Tuning an antibody against a Nocardia copper-binding protein

A lone phenylalanine stood out among the small and charged residues of this site, a patch made mostly of loops on a copper-binding protein from Nocardia. Facing it was an antibody Fv, whose variants were each compared with the best design so far, the current lead. All structures and binding effects came from computation rather than measurement.

Target: MTPRRGWGTKRQALTTLAALSALALAACSSGGGDPGAATDRESAITSSPGNSTQIAVSENEFSINIANPPSTAGAYTFVVENSGSVSHDLAIEGPGVESRRTPRIERGESGELAVDLEPGTYTLWCSVGNHRELGMSTEIIVS

Starting antibody: VH: QVQLVQSGAEVKKPGASVKVSCKASGYTFTDYIIHWVRQAPGQGLEWMGYIYPFNFDTKYNEKFRGKATMTSDTSASTAYMELSSLRSDDTAVYYCARFDLSIVAMDYWGQGTTVTVSS VL: DIVMTQSPSTLSASVGDRVTITCKASQDIKSFLAWYQQKPGKAPKLLISDASTLQSGVPSRFSGSGSGTEFTLTISSLQPDDFATYFCQQNITGQGTFGQGTKLEIK

A model of the two together, with the target as the first chain:
Amino acid sequence: MTPRRGWGTKRQALTTLAALSALALAACSSGGGDPGAATDRESAITSSPGNSTQIAVSENEFSINIANPPSTAGAYTFVVENSGSVSHDLAIEGPGVESRRTPRIERGESGELAVDLEPGTYTLWCSVGNHRELGMSTEIIVS
Amino acid sequence: QVQLVQSGAEVKKPGASVKVSCKASGYTFTDYIIHWVRQAPGQGLEWMGYIYPFNFDTKYNEKFRGKATMTSDTSASTAYMELSSLRSDDTAVYYCARFDLSIVAMDYWGQGTTVTVSS
Amino acid sequence: DIVMTQSPSTLSASVGDRVTITCKASQDIKSFLAWYQQKPGKAPKLLISDASTLQSGVPSRFSGSGSGTEFTLTISSLQPDDFATYFCQQNITGQGTFGQGTKLEIK
């Protein structure tokens, strides 16, 4: 049996290449001038790349879910997936971090935020519309 | 061409219940919250509560907790509000309204459904 | 609970007048305030969101201002189409509380 019927594979490869548009959209959306924006990644990343611990965050209406929150001081990258139906972001404030945020993250897209966390309490919230007041606010405690 | 089309007028006796429908078209139904607002004759607008079709989350004005039940049917793009144990002071026009979370306002309204409760 | 208080309850004015309607919130609602217009027998129509953002298709003679607890709707030159009832509404926590309304009548 010869699966040389690569048109299905080429179709899937084109779909994979079309999925790169999601990376570009997530990277380029409205955050072009923002130091944290994906379109300006070199200047937007303030932490030490390659030494950052990645923290998965999932957002929907109206919750922020962090299964394994940071607990010790260090360099972290929050990888925020919008699993909801409307736009979200992730903002953070606490010791050594003054009002840092992701660009706007459209439905089904992801955004990143690299920060260095010191011991203390951090507040994380969605700054879109009234989402914070609807319940998109949480705290993490770093020791 | 966002539209919210509500069910027709209802005349009910005290003690009955009524279920008002709100059919949405021209947008993705699960992307917007649906609020219910009542207006008694000659009175202002009174917020009753909402349903979010995305996750079926509801929030009620305490005045209507136990009185109103808000539901939705995603496959029909329709929100519903049921009022139980009707009294004459439930006589009002009942509106559904689409709530846009990004502007934090009700941008499109249904035409209203008049519910009259009389013995 | 957040109480929204509008003033005046009724306003008589002539075409061409500048009119101002005030809405006060019992708590800080930031900018989460909307203004609606309602004509007899019709559903309300959104005029202004986020305290001051004019909705598409709304004439530029309408403007909104304010933040926190005190908000104003202004009609700079009243037209015949503007005689209606106006409502403010706060939405800071998803509980959409309305003011009592201001009926704008022809003098």
């Amino acid at each position: 049996m010869t699966p040389r019927r690569g048109w299905g594979t080429k179709r899937q490869a084109l779909t994979t290449l079309a999925a790169l548009s999601a990376l570009a959209l997530a990277a380029c959306s409205s955050g072009g001038g923002d130091p944290g924006a994906a379109t300006d990644r070199e200047s937007a990343i303030t932490s030490s790349p390659g030494n950052s611990t990645q923290i998965a965050v999932s957002e929907n209406e109206f919750s922020i879910n962090i299964a394994n929150p940071p607990s010790t001081a260090g360099a972290y990258t929050f990888v925020v997936e919008n699993s909801g139906s409307v736009s979200h972001d992730l903002a953070i404030e606490g010791p050594g971090v003054e009002s840092r945020r992701t660009p706007r993250i459209e439905r089904g897209e992801s955004g990143e935020l690299a920060v260095d966390l010191e011991p203390g309490t951090y507040t994380l919230w969605c700054s879109v519309g009234n989402h914070r007041e609807l319940g998109m606010s949480t705290e993490i405690i770093v020791s | 061409q966002v539209q919210l089309v509500q069910s027709g007028a209802e005349v009910k006796k005290p003690g009955a219940s009524v279920k008002v429908s709100c059919k949405a078209s021209g947008y993705t139904f699960t992307d917007y919250i649906i609020h219910w607002v009542r207006q008694a004759p000659g009175q202002g607008l009174e917020w009753m509560g909402y349903i979010y079709p995305f996750n079926f989350d509801t929030k009620y004005n305490e005045k209507f907790r136990g009185k109103a039940t808000m539901t939705s049917d995603t496959s029909a793009s329709t929100a519903y509000m049921e009022l139980s144990s009707l009294r004459s002071d439930d006589t009002a026009v009942y509106y559904c309204a689409r709530f846009d979370l990004s502007i934090v306002a009700m941008d499109y309204w249904g035409q209203g459904t008049t519910v009259t409760v009389s013995s | 609970d957040i109480v929204m208080t509008q003033s005046p309850s009724t306003l008589s004015a002539s075409v061409g007048d500048r009119v101002t309607i005030t809405c006060k919130a019992s708590q800080d609602i930031k900018s989460f305030l909307a203004w609606y217009q309602q004509k007899p027998g019709k559903a309300p129509k959104l005029l202004i969101s986020d305290a001051s953002t004019l909705q598409s298709g709304v004439p530029s003679r309408f403007s909104g201002s304010g933040s926190g607890t005190e908000f104003t709707l202004t009609i700079s030159s009243l037209q015949p189409d503007d005689f209606a009832t106006y409502f403010c509404q706060q939405n800071i926590t998803g509980q959409g509380t309305f003011g009592q309304g201001t009926k704008l009548e022809i003098k």

The prefixes H: and L: mark the antibody's heavy and light chains, and target residues have none. Numbering runs sequentially along each chain.

At the start, that phenylalanine, Phe62, lay against H:Tyr52 and H:Leu101. The first two heavy-chain binding loops, CDR-H1 and CDR-H2, covered Glu61, Ser85 and Arg107, while CDR-H3 and the light chain met over Gly129 and Asn130.

Round 1 tried H:Val104Leu/L:Phe32Ile, replacing CDR-H3 and CDR-L1 residues that both rested on Gly129 and Asn130. Taken as a pair, the changes appeared to disfavor predicted binding. The variant could not be placed reliably on the target. Both replacements were still hydrophobic, so shape may have mattered here.

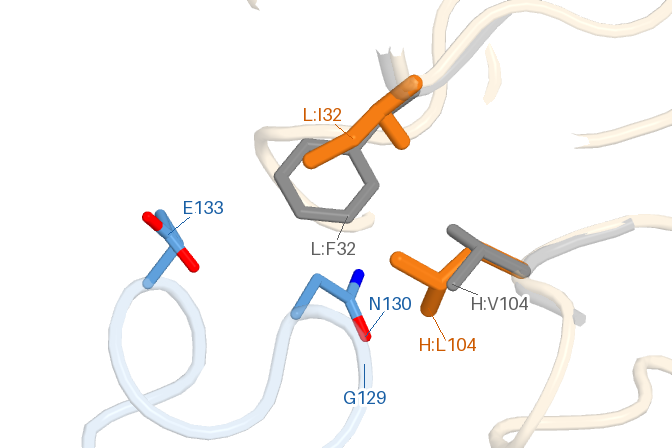
H:Val104Leu/L:Phe32Ile near Gly129 and Asn130, with old side chains in gray, new ones in orange and target residues in blue. Only one of the repeated predictions is pictured each time, with dashes for its possible hydrogen bonds; some don't hold up in repeat predictions, and the text doesn't count them.

Round 2 brought H:Tyr52Asn/H:Val104Thr. The CDR-H2 tyrosine had hydrogen-bonded to Glu61 and Ser85 and leaned on Glu61 and Phe62, while the valine covered Gly129 and Asn130. This variant was predicted to bind less strongly than the current lead. No dependable arrangement emerged, and either the lost ring or the more polar threonine could have been responsible.

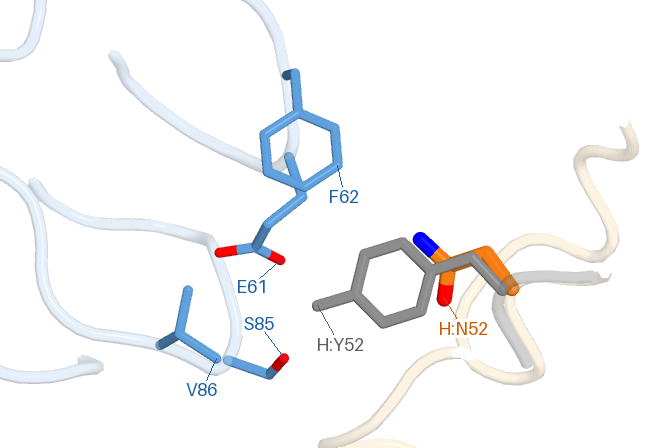
H:Tyr52Asn beside Glu61, Phe62 and Ser85.

Round 3 made H:Asp31Gln/H:Tyr52His, changing a CDR-H1 aspartate that formed a salt bridge with Arg107 and the tyrosine bonded to Glu61 and Ser85. With these built in, the target was expected to find the antibody a tighter partner, and the variant became the current lead.

H:Gln31 lay against Arg107 and hydrogen-bonded to the Ser85 backbone, while H:Thr30 gained a hydrogen bond to Arg107. The histidine preserved the tyrosine's hydrogen bonds but left Phe62. The wider polar network plausibly outweighed the lost salt bridge, though neither change was tested alone.

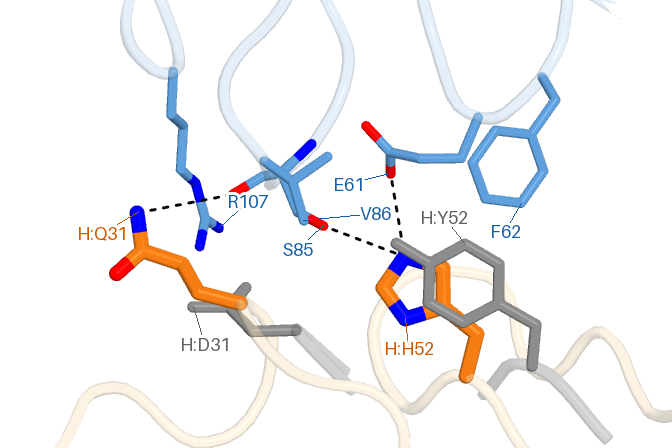
H:Asp31Gln/H:Tyr52His with Glu61, Ser85 and Arg107.

Round 4 tested H:Phe54His/H:Leu101Asn. The CDR-H2 phenylalanine had covered Gly84, Ser85 and Arg107, and the CDR-H3 leucine had nestled against Phe62, Val86 and His131. The computed verdict was a large loss. The complex was too uncertain to read, but making both side chains more polar probably sacrificed hydrophobic packing.

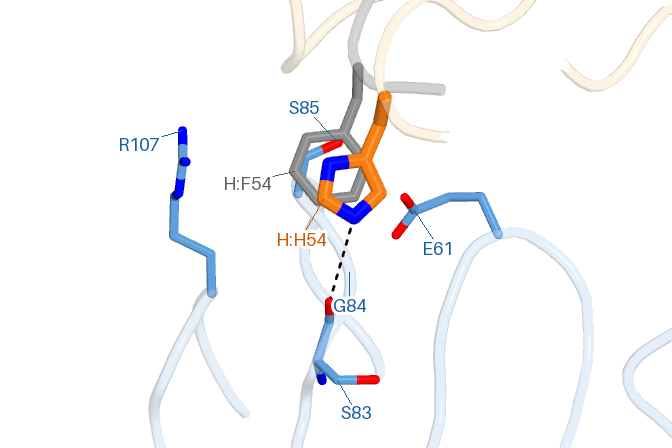
H:Phe54His near Gly84, Ser85 and Arg107.

Round 5 introduced H:Ser102Glu in CDR-H3, where the serine only grazed Arg104, Val128 and Gly129. Taken on its own, the change appeared to favor modelled binding, and it joined the current lead.

The glutamate formed a salt bridge with Arg104 and settled against Val128. The antibody shifted, and the H:Leu101 backbone gained a hydrogen bond to His131. A longer, acidic side chain apparently reached a positive charge that serine had left largely unused.

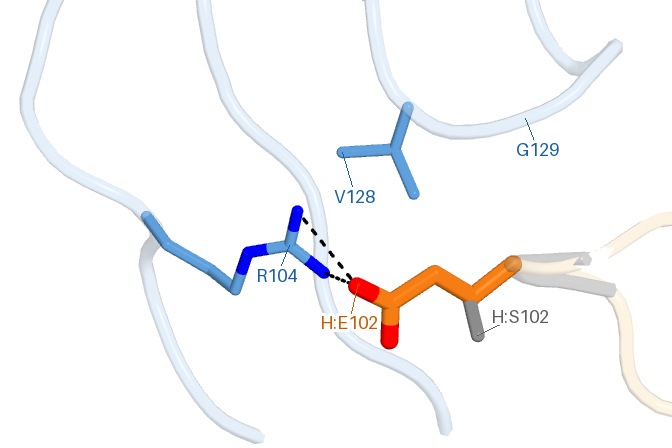
H:Ser102Glu with Arg104, Val128 and Gly129.

Round 6 tried H:Phe54Tyr/H:Asn55Asp. The ring had lain over Gly84, Ser85 and Arg107, and the neighboring asparagine had hydrogen-bonded to the Glu61 backbone. The variant was modelled as binding less strongly than the current lead.

The tyrosine added a hydrogen bond to the Ser83 backbone, but H:Asp55 had no stable partner, and H:His52 lost its packing against Glu61 as the antibody moved. Placing an acid near Glu61 may have caused repulsion.

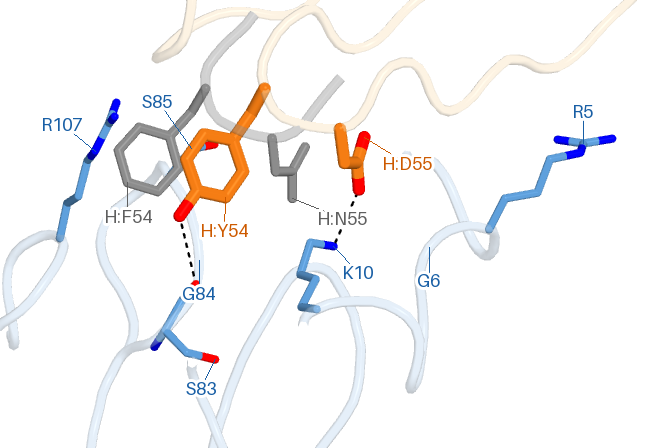
H:Phe54Tyr/H:Asn55Asp near Ser83, Gly84 and Ser85.

Round 7 turned to L:Phe32Tyr/L:Thr93Gly. The phenylalanine had rested on Gly129, Asn130 and Glu133, while the CDR-L3 threonine brushed Glu133 and Leu134. So altered, the antibody was predicted to be a looser partner for the target.

In a shifted complex, the tyrosine kept that packing and added hydrogen bonds to Glu133 and the Gly129 backbone, and the glycine stayed peripheral. These contacts did not explain the loss, although glycine might have made its loop too flexible.

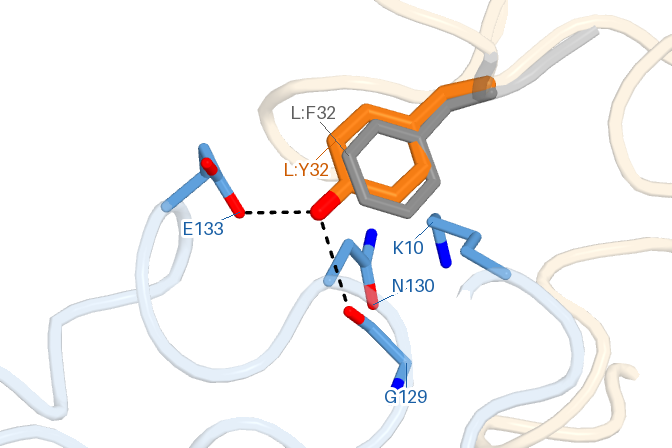
L:Phe32Tyr beside Gly129, Asn130 and Glu133.

Round 8 made L:Ile92Arg/L:Gly94Phe in CDR-L3. The isoleucine had pressed against Glu133, and the glycine had skimmed Asn130 and Leu134. The prediction came back as a loss.

The arginine formed a salt bridge with Glu133, the phenylalanine hardly reached Leu134, and a shift brought H:Ile33 against Phe62. The cause was unclear. Perhaps Glu133, paired with L:Lys30 from the start, had little more to offer, or the bulky ring strained the loop.

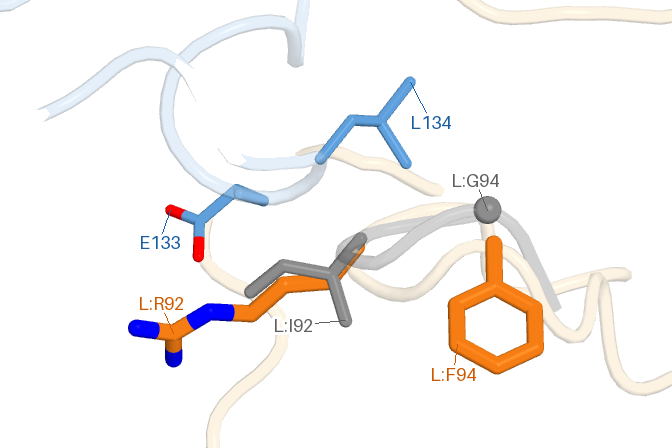
L:Ile92Arg/L:Gly94Phe with Glu133 and Leu134.

Round 9 tested H:Thr30Asp/H:His52Tyr. The CDR-H1 threonine had hydrogen-bonded to Arg107 and, through its backbone, to Ser85, while the histidine bonded to Glu61 and Ser85. Taken together, the changes appeared to favor predicted binding, and both were carried forward.

H:Asp30 kept the backbone bond and formed a salt bridge with Arg107, as H:Gln31 moved its packing from Arg107 to Ser85. The restored tyrosine made the same contacts as histidine. That left the charge pair a plausible explanation, though the larger ring may have contributed.

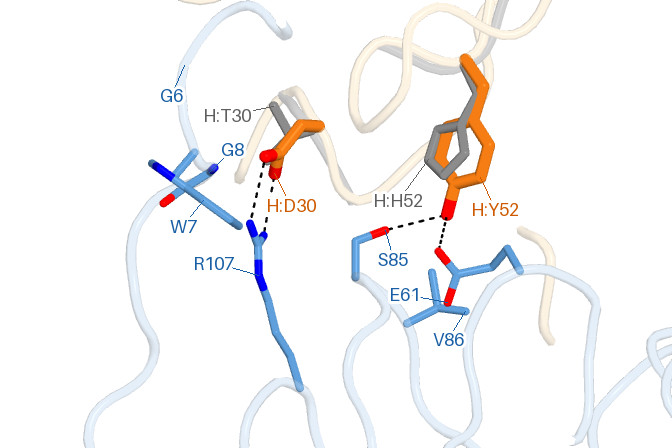
H:Thr30Asp/H:His52Tyr with Glu61, Ser85 and Arg107.

Round 10 brought H:Phe54Tyr/H:Phe56Leu in CDR-H2. The first ring had covered Gly84 and Ser85, and the second had only brushed Arg5. The variant was expected to bind about as strongly as the current lead, which stayed in place.

The tyrosine again reached the Ser83 backbone, and the leucine made no lasting contact. The added hydrogen bond may merely have repaid the cost of taking a hydroxyl out of water.

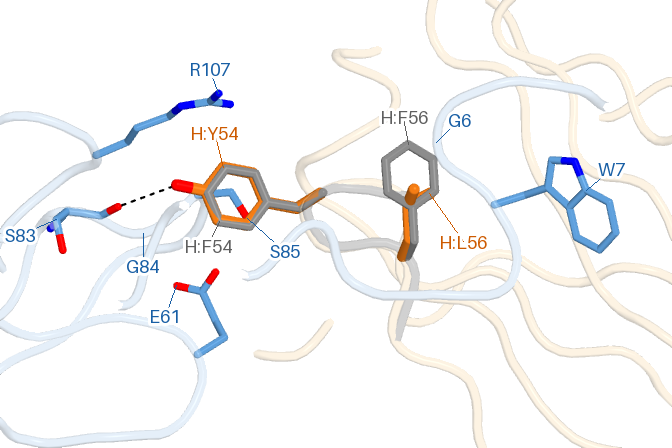
H:Phe54Tyr/H:Phe56Leu near Ser83, Gly84 and Ser85.

Round 11 tried H:Gln31Met/H:Val104Leu. The glutamine had touched Ser85 and bonded to its backbone, and the valine had sat on Gly129 and Asn130. With these changes, the target was predicted to find the antibody a far looser partner.

No trustworthy placement emerged. Methionine lacks glutamine's hydrogen-bonding amide, and leucine may have crowded the target, as it might have in round 1.

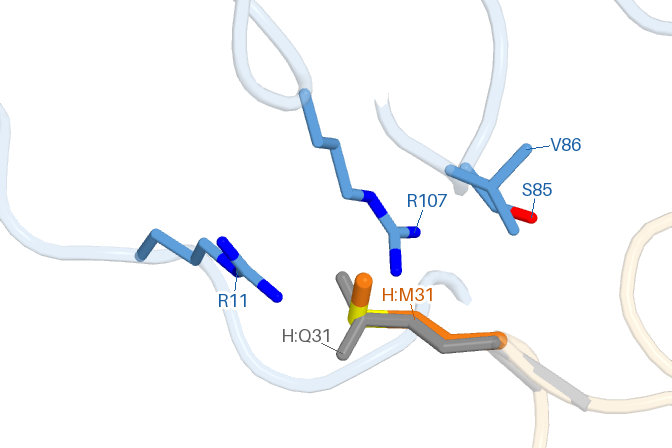
H:Gln31Met near Ser85, Val86 and Arg107.

Round 12 made H:Thr28Asn/L:Phe32Ser. The CDR-H1 threonine had scarcely met Arg107, whereas the phenylalanine spanned Gly129, Asn130 and Glu133. The modelled verdict was a heavy loss.

Neither new residue held a steady contact. The antibody shifted, bringing H:Phe54 against Glu61 and breaking a hydrogen bond from the L:Ile92 backbone to Asn130. Removing the broad ring seemed the likelier cause.

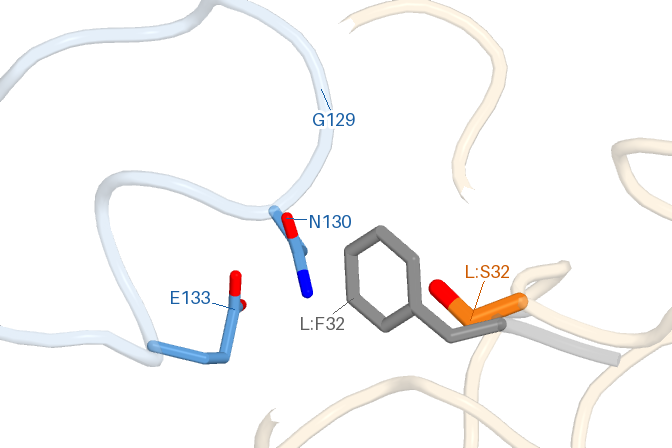
L:Phe32Ser beside Gly129, Asn130 and Glu133.

Round 13 tested H:Tyr52Ile/H:Phe56Ile, replacing the tyrosine bonded to Glu61 and Ser85 and the ring that grazed Arg5. Taken together, they appeared to disfavor predicted binding sharply.

The isoleucines only skimmed Phe62 and Arg4, respectively. As the complex rearranged, H:Gln31 let go of Ser85 and H:Leu101 lost its bond to His131. Position 52 seemed to need both reach and a polar group, a combination that tyrosine and histidine offered but isoleucine and the shorter asparagine did not.

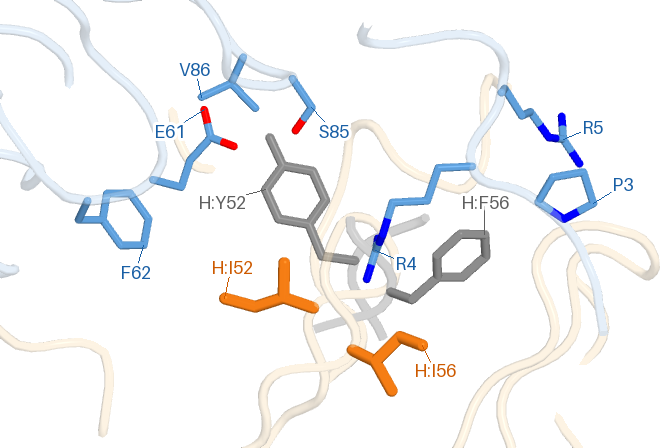
H:Tyr52Ile/H:Phe56Ile with Arg4, Glu61, Phe62 and Ser85.

Round 14 introduced H:Leu101Ile/H:Glu102Asp. The leucine had lain against Phe62 and Val86 with its backbone bonded to His131, while the glutamate paired with Arg104 and touched Val128. The variant was computed to bind far less strongly than the current lead.

The isoleucine kept the same neighbors without the hydrogen bond, and the aspartate kept the salt bridge without the Val128 packing. Earlier branching and a shorter acid probably forced a poorer fit, despite the conserved chemistry.

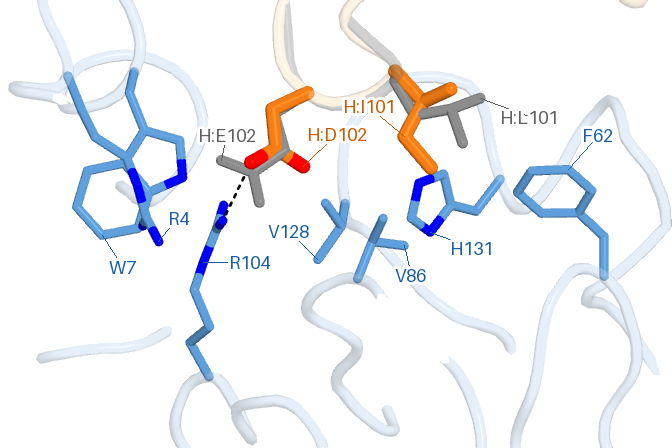
H:Leu101Ile/H:Glu102Asp with Phe62, Val86, Arg104, Val128 and His131.

The best design overall came from round 9. It differed from the start by H:Thr30Asp/H:Asp31Gln/H:Ser102Glu and ranked far above it in predicted binding, with a confidently modelled interface.

Final antibody: VH: QVQLVQSGAEVKKPGASVKVSCKASGYTFDQYIIHWVRQAPGQGLEWMGYIYPFNFDTKYNEKFRGKATMTSDTSASTAYMELSSLRSDDTAVYYCARFDLEIVAMDYWGQGTTVTVSS VL: DIVMTQSPSTLSASVGDRVTITCKASQDIKSFLAWYQQKPGKAPKLLISDASTLQSGVPSRFSGSGSGTEFTLTISSLQPDDFATYFCQQNITGQGTFGQGTKLEIK

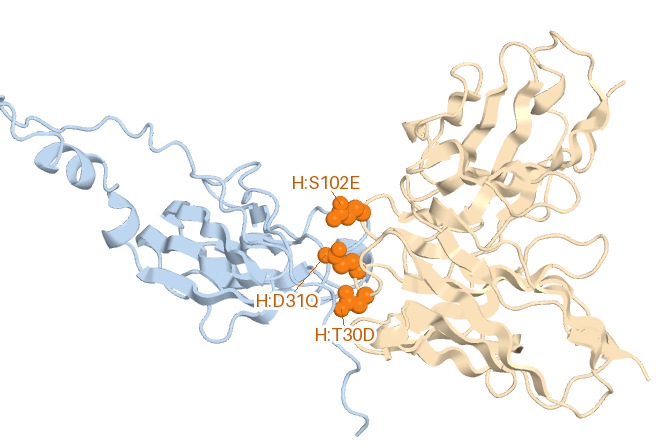
The whole final complex, with the target in pale blue, the antibody in pale orange and the side chains that differ from the start as orange spheres.

The predictions favored a binder that met the target's arginines with well-placed acids, H:Asp30 at Arg107 and the longer H:Glu102 at Arg104, the only change tested alone. They also favored an amide at H:31 for the Ser85 backbone and a hydrogen-bonding ring at H:52 for Glu61 and Ser85. L:Lys30 paired with Glu133 but was never varied.

For packing, the preferred designs kept aromatic rings at H:54 and L:32 over the target's glycine-containing loops, leucine at H:101 against Phe62 and Val86, compact valine at H:104 and isoleucine at L:92. Although the evidence came from paired changes, it argued against stripping those rings, reshaping the CDR-H3 contacts, making the hydrophobic ones polar, or putting an acid beside Glu61. An extra hydrogen bond or salt bridge was no guarantee of better predicted binding.